The target was methenyltetrahydrofolate cyclohydrolase from Perciformes, possibly just one domain of it.

Target sequence: MMKVREGLKKDVEQMKLQDPNFKPGLVVLQVGDRDDSNLYISMKLKAAAEIGINATHMRLPETATEEEVLHSITEVNENSSFHGLIVQLPLDSIHKMDTEKVTNAVAPEKDVDG

Starting antibody Fv, numbered sequentially along each chain: VH: QVQLQESGPGLVKPSETLSLTCTVSGGSGFSIFILWGWIRQPPGKGLEWIGSILYRGSPDYNPSLKSRVTISVDTSKNQFSLKMNSMTAADTAVYYCARIPDPGSLPGIFGPANVFDYWGQGTLVTVSS VL: QSALTQPPSVSGAPGQRVAISCTGSSADASIYAYVHWYQQLPRTAPKLLIYGNDERPSGVPDRFSGSQSGTSASLVITGLQPEDEADYFCQSYDFDNFAVVFGTGTKVTVL

Modelled complex:
């Protein structure tokens, strides 16, 4: 993990030398407020910051529907400022969701968990 | 240019609920990547973050205030709101609303920004009998 | 509690250089977030002065500069002007609590 992060940090620094306005963007999408998910997301945001990746924590409420989650994924897929999207599992909602459908909605070029 | 304006009562009785609204005008308005925050400043003292909310997201709150704070968004009115229960004299402060912009719009930013680029002018809330 | 410590005050004569430190506690040594700086003129709202450790928004004079190293950050004002007399706050982010953290504030006095 740390060795891979150091390699990605070097790559981002090289890209910034080529294009000083380069801003790699990542979204971490969460549904709900589980303590174990919050811990994992905190660690991911810290790791992203360490390697120069612009990470946004997008947390949807426990009342989010599958349609609302898919809409959020579509917004990230279509936003050129974001280059990666992580869907934090489980999708902790009072509404039933098809986890595979949601994770498959991530555009292939933005799927960093892949 | 984005403008934010706080509105609500300037005087609140002890134990009652403060209700403030921030109206957003100009600029791009609400998006799912912009956060909206509330910050307060007791007279002569420093800044204290109350909480922030992403459009259609769950709010994050200052852990010391979380039990009595609710932040919500009304996109139909371009507004977001603060409710704070059980007000005491210690809650007397200027209350500001402010925007955290889309991180993609800030040159040179890597990682989470959480920076407030536009602030309202602030509204004094006094808690007194 | 998570806090960013700043000196309560600094002063300088017109034209001089002043520096304001912003230091995380030992519990906050793992915070890797950007540090931002706000200027608050008397009876006004804070205004963004420096973001992302060292970036100046449009309209901020280049005599204001920022830097960050480890758990500490610094705002430097060169060529101090009378209008720089204000309160200055640093701000960062606590990834453990998903919480914004402001510094304790520094009053800059121009002699």
């Amino acid at each position: 993990m740390m060795k891979v992060r150091e390699g990605l940090k070097k790559d981002v620094e090289q890209m910034k030398l080529q294009d000083p306005n380069f801003k790699p963007g990542l979204v971490v999408l969460q549904v709900g407020d589980r303590d174990d998910s919050n811990l994992y997301i905190s660690m991911k945001l810290k790791a992203a910051a360490e390697i120069g990746i612009n990470a946004t924590h997008m947390r949807l409420p426990e009342t989010a529907t599958e349609e609302e989650v898919l809409h959020s994924i579509t917004e990230v897929n279509e936003n050129s400022s974001f280059h990666g999207l992580i869907v934090q599992l489980p999708l902790d909602s009072i509404h039933k969701m098809d986890t595979e459908k949601v994770t498959n909605a991530v555009a292939p070029e933005k799927d960093v968990d892949g | 240019q984005v403008q934010l304006q706080e509105s609500g009562p300037g005087l609140v009785k002890p134990s009652e609920t403060l209700s403030l609204t921030c109206t957003v005008s100009g600029g791009s308005g609400f998006s799912i990547f912009i956060l909206w925050g509330w910050i307060r400043q007791p007279p002569g003292k420093g800044l204290e973050w109350i909480g922030s909310i992403l459009y259609r997201g769950s709010p994050d709150y200052n852990p010391s205030l979380k039990s009595r704070v609710t932040i919500s968004v009304d996109t139909s009115k371009n507004q977001f709101s603060l409710k704070m229960n059980s007000m005491t004299a210690a809650d007397t402060a200027v209350y500001y609303c402010a925007r955290i912009p889309d991180p993609g719009s800030l040159p040179g930013i890597f990682g989470p920004a959480n920076v407030f680029d536009y602030w309202g002018q602030g509204t004094l809330v006094t808690v007194s009998s | 509690q998570s806090a960013l410590t700043q000196p309560p005050s600094v002063s300088g004569a017109p034209g001089q250089r002043v520096a304001i430190s912003c230091t995380g506690s030992s519990a906050d040594a793992s915070i890797y977030a950007y540090v931002h700086w706000y200027q608050q003129l008397p009876r006004t709202a804070p205004k963004l002065l420096i973001y992302g450790n060292d970036e100046r928004p449009s309209g901020v004079p280049d005599r204001f500069s920022g830097s960050q190293s480890g758990t500490s950050a610094s705002l430097v004002i060169t060529g101090l002007q009378p209008e720089d007399e204000a309160d200055y706050f640093c701000q960062s982010y606590d990834f453990d609590n998903f919480a914004v953290v402001f510094g304790t504030g520094t009053k800059v006095t121009v002699l």

All structures and outcomes here were computed, not measured in an assay.

The first design changed light-chain Phe95 to Asp, and it was predicted to bind far worse than the starting antibody, which remained the current lead. This CDR-L3 phenylalanine had rested against Leu45 and Lys46 on a target helix, its backbone hydrogen-bonded to the target's Ser42. With Asp, no reliable binding mode emerged. Despite the nearby lysine, a small charged group was probably a poor substitute for nonpolar surface.

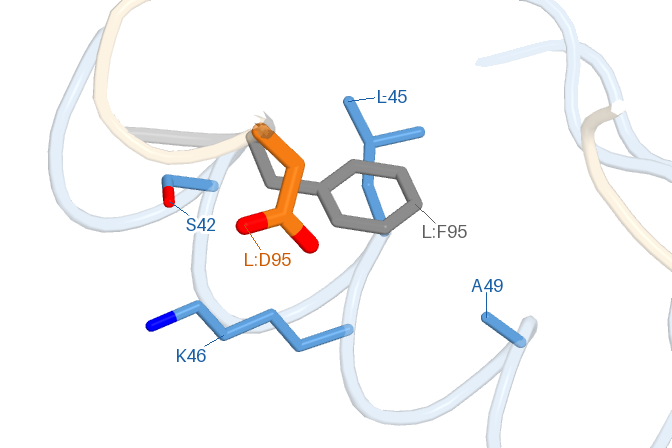
Light-chain Phe95 (gray) to Asp (orange), with target Ser42, Leu45, Lys46 and Ala49 in blue. In every panel, a dashed line is a polar contact in that particular model; only those that persist from model to model count as bonds in the text.

The next design combined heavy-chain Gly57 to Arg with light-chain Phe98 to Tyr, and was expected to bind far more loosely than the current lead. Gly57, in CDR-H2, had only grazed the target's Arg59 and Pro61, while Phe98, in CDR-L3, had nestled among target Asn38, Ile41, Ser42, Leu45 and His57. The variant could not be placed with confidence. Repulsion between arginines or a poorly accommodated hydroxyl could have been responsible.

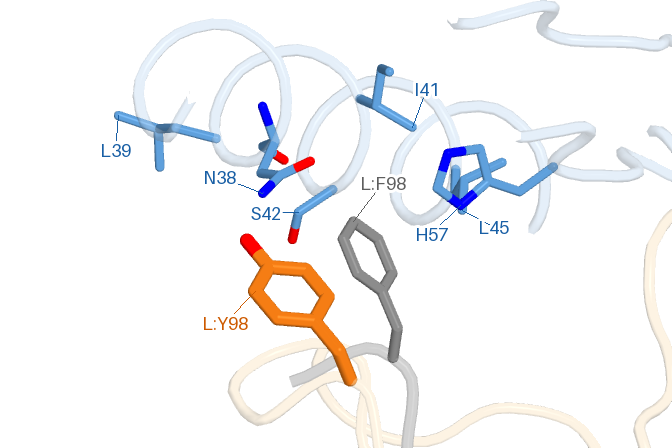
Light-chain Phe98 to Tyr, overlaid on the earlier pose near target Asn38, Ile41, Ser42, Leu45 and His57.

The variant with heavy-chain Phe33 to Tyr and light-chain Phe98 to Tyr lost a great deal of predicted affinity. Phe33, in CDR-H1, had filled a largely nonpolar patch formed by the target's Met58, Glu75, Val76, Asn79 and Phe82. Again there was no dependable pose. Tyr98 was a suspect, being common to this design and the previous one, but it was never tried alone.

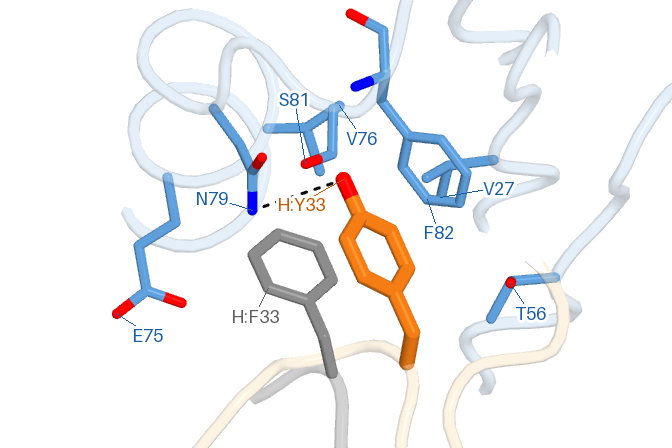
Heavy-chain Phe33 to Tyr, near target Glu75, Val76, Asn79 and Phe82.

With heavy-chain Phe33 to Leu and heavy-chain Gly104 to Arg, affinity was estimated to be lower than the current lead's. Leucine kept only the target's Phe82 from the ring's former neighbors. Arg104, in CDR-H3, retained glycine's backbone hydrogen bond to target Lys23 and added a bond to target Ser81. The antibody shifted, gaining contacts that included a salt bridge from heavy-chain Lys66 to target Asp33, but these apparently did not compensate.

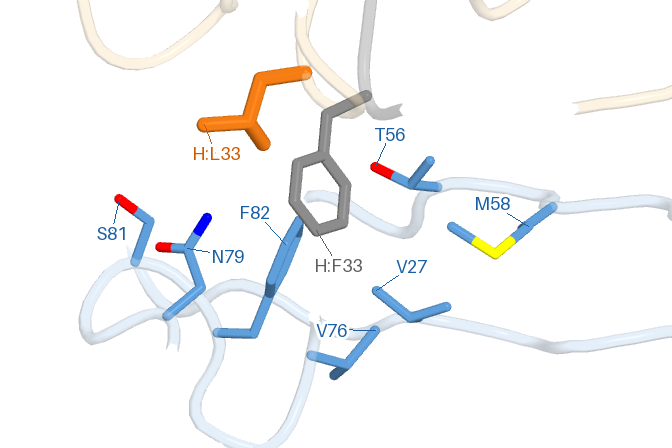
Heavy-chain Phe33 to Leu, near target Met58, Val76, Asn79 and Phe82.

With heavy-chain Phe33 to Pro and light-chain Phe98 to Asn in place, the binder was predicted to bind worse. Proline reached only the target's Thr56 and Phe82, and asparagine just brushed its Ser42. The pose moved, bringing heavy-chain Tyr55 and Arg56 into polar contact with target Glu75, while light-chain Phe95 lost target Leu45 and light-chain Asp96 lost its bond to target Ser42. Removing two well-seated rings probably cost too much packing, though their shares could not be separated.

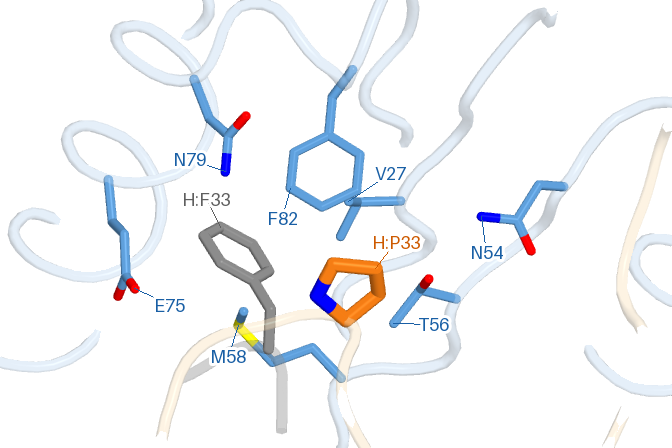
Heavy-chain Phe33 to Pro, near target Thr56, Met58 and Phe82.

Heavy-chain Gly104 to Arg on its own gave looser modelled binding. The backbone hydrogen bond to the target's Lys23 gave way to one with its Ser81, plus contact with its Asn79. Glycine may have suited the loop's shape better than a long, charged side chain. This replacement could therefore have contributed to the earlier loss alongside Leu33.

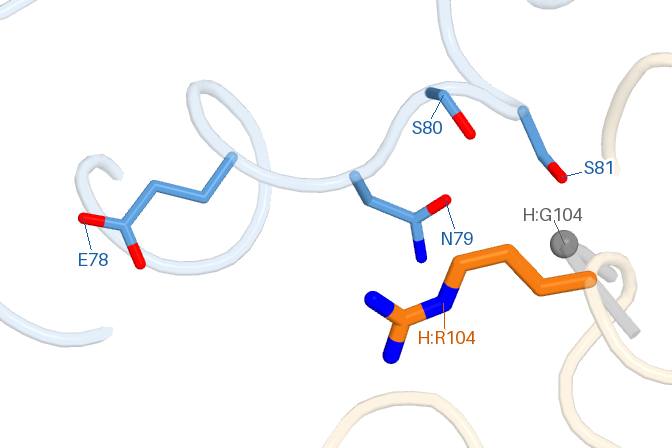
Heavy-chain Gly104 to Arg near target Asn79 and Ser81, with the old binder overlaid on the new pose.

The heavy-chain Ile109 to Leu variant roughly kept its predicted affinity. This CDR-H3 residue had only skimmed the target's Lys23 and Asn54, and leucine skimmed Asn54 alone. Swapping similar side chains at the fringe seemed to matter little, and the current lead stood.

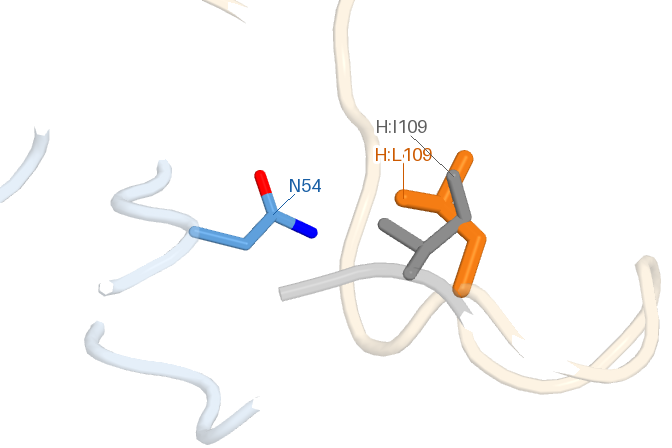
Heavy-chain Ile109 to Leu near target Asn54, with the old binder overlaid on the new pose.

For light-chain Tyr32 to Leu together with light-chain Phe98 to Thr, the estimated affinity was below the current lead's. Tyr32, in CDR-L1, had made marginal contact with the target's Ala49, and leucine made none consistently. Threonine gave up the ring's broad packing for a faint touch on target Ser42, and light-chain Asp96 again lost its bond to that serine. The contacts pointed to position 98 as the likelier cause, without proving it.

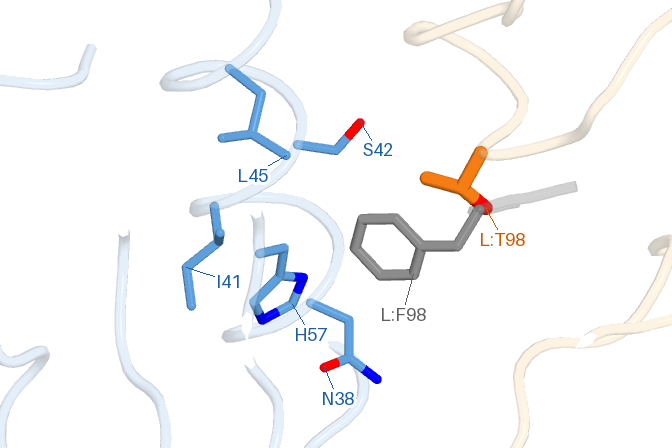
Light-chain Phe98 to Thr, near target Asn38, Ile41, Ser42, Leu45 and His57.

With heavy-chain Gly111 to Pro, the binder was expected to bind about the same. Glycine, in CDR-H3, had hardly reached the target's Asn54, whereas proline lay against it and formed a backbone hydrogen bond. Light-chain Ala33 also met target Ala49. The contacts did not explain the lack of gain, and the replacement was not kept.

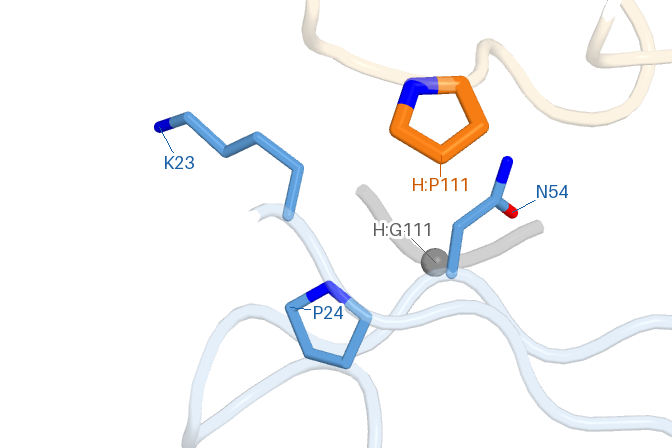
Heavy-chain Gly111 to Pro near target Lys23, Pro24 and Asn54, with the old binder overlaid on the new pose.

Heavy-chain Leu54 to Ile left modelled binding much like that of the current lead. Leucine, in CDR-H2, had leaned on Met58 in a target strand, while isoleucine only grazed that residue and the target's Thr56. That packing seemed to contribute little, and leucine stayed.

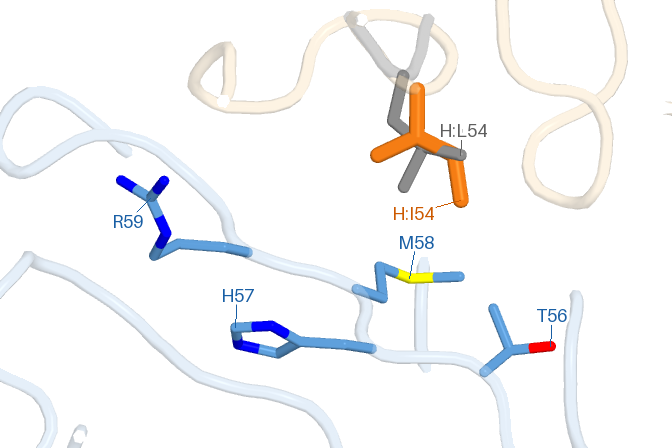
Heavy-chain Leu54 to Ile, near target Thr56 and Met58.

The light-chain Phe95 to Leu variant essentially held its predicted affinity. Leucine preserved both the backbone bond to the target's Ser42 and the packing against its Leu45 and Lys46. Taken with the Asp result, this suggested that the position needed nonpolar bulk but not necessarily a ring. The current lead kept Phe95.

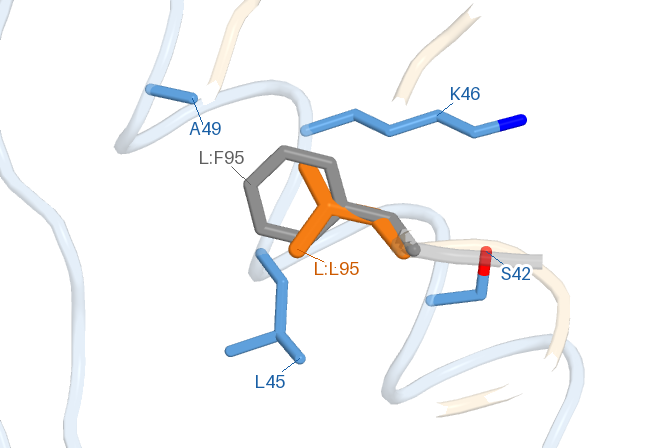
Light-chain Phe95 to Leu, near target Ser42, Leu45 and Lys46.

With heavy-chain Ser58 to Ala and heavy-chain Phe110 to Tyr, affinity was estimated to be higher, and this design became the current lead. Alanine, in CDR-H2, kept serine's packing and backbone-to-backbone hydrogen bond with the target's Arg59, and added contact with its Pro61. In CDR-H3, Phe110 had lain against target Lys23, Pro24 and Gly52. Tyrosine stayed on Lys23, reached target Ser81 and made a backbone hydrogen bond with target Asn54. A more polar ring may have suited these polar surroundings, but either replacement could have supplied the gain.

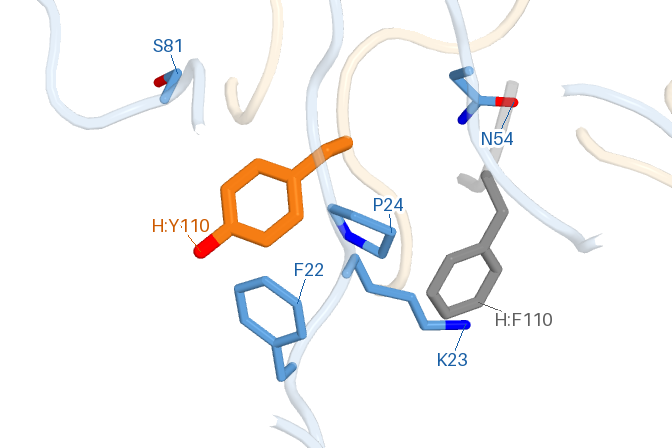
Heavy-chain Phe110 to Tyr near target Lys23, Asn54 and Ser81, with the old binder overlaid on the new pose.

With light-chain Ser30 to Gly added, the binder was predicted to bind about as well as the new lead. Serine, in CDR-L1, had rested on the target's Lys46, and glycine made no lasting contact. That small contact appeared dispensable, though serine was retained.

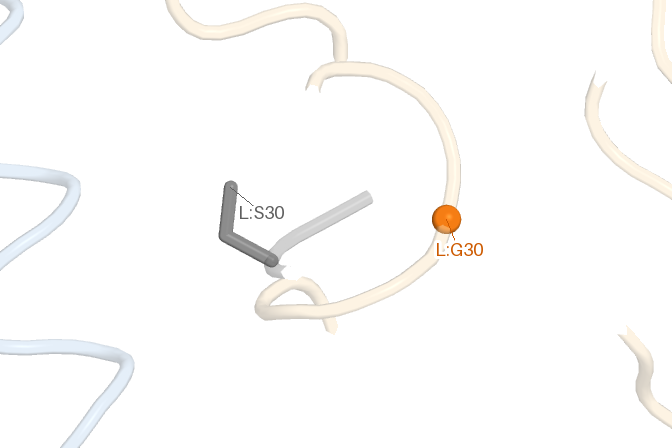
Light-chain Ser30 to Gly, with the old binder overlaid on the new pose and no target residue close enough to draw.

Heavy-chain Leu54 to Arg gave tighter modelled binding than the current lead and was carried forward. Arginine still lay against the target's Met58 and added a hydrogen bond to the backbone of its His57. Its long stem probably stood in for leucine while its tip supplied a bond that neither leucine nor isoleucine could offer. The gain came even though light-chain Asp28 now sat near the like-charged target Glu50.

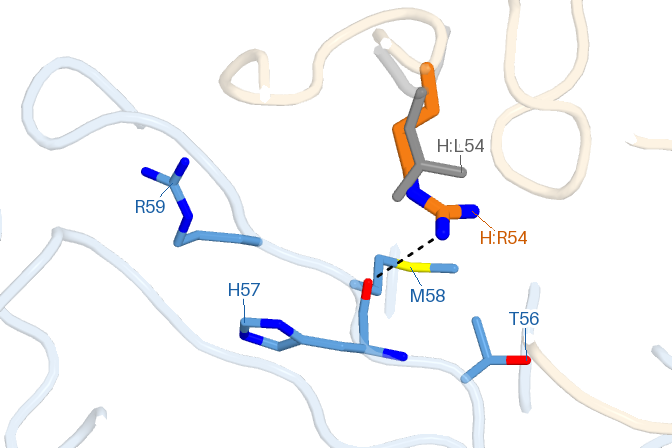
Heavy-chain Leu54 to Arg, near target His57 and Met58.

That design was the best overall, with a confidently modelled interface and far better predicted binding than the start. It carried three heavy-chain replacements: Leu54 to Arg, Ser58 to Ala and Phe110 to Tyr.

Final sequence: VH: QVQLQESGPGLVKPSETLSLTCTVSGGSGFSIFILWGWIRQPPGKGLEWIGSIRYRGAPDYNPSLKSRVTISVDTSKNQFSLKMNSMTAADTAVYYCARIPDPGSLPGIYGPANVFDYWGQGTLVTVSS VL: QSALTQPPSVSGAPGQRVAISCTGSSADASIYAYVHWYQQLPRTAPKLLIYGNDERPSGVPDRFSGSQSGTSASLVITGLQPEDEADYFCQSYDFDNFAVVFGTGTKVTVL

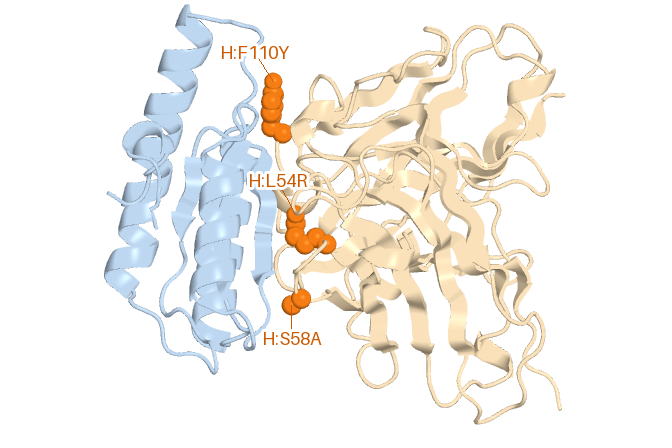
The final complex, with the target in pale blue, the binder in pale orange and the replaced side chains as orange spheres.

For this target, the predictions favored nonpolar anchors surrounded by well-placed polar contacts. They favored keeping heavy-chain Phe33 on the target's Met58, Val76 and Phe82 patch, and light-chain Phe98 against its Ile41, Leu45 and His57, although neither was ever replaced alone. Light-chain 95 needed a sizeable nonpolar side chain, with Phe or Leu both serving. Beside it, light-chain Asp96 paired with target Lys46, much as heavy-chain Asp60 paired with target Arg59.

Along the target's His57 to Arg59 strand, the predictions favored backbone hydrogen bonds, with a long donor such as Arg at heavy-chain 54. Heavy-chain Ala58 and Tyr110 were favored as a pair. They disfavored Asp at light-chain 95, Arg in place of heavy-chain Gly104, and every design that shrank either phenylalanine anchor or gave it a hydroxyl.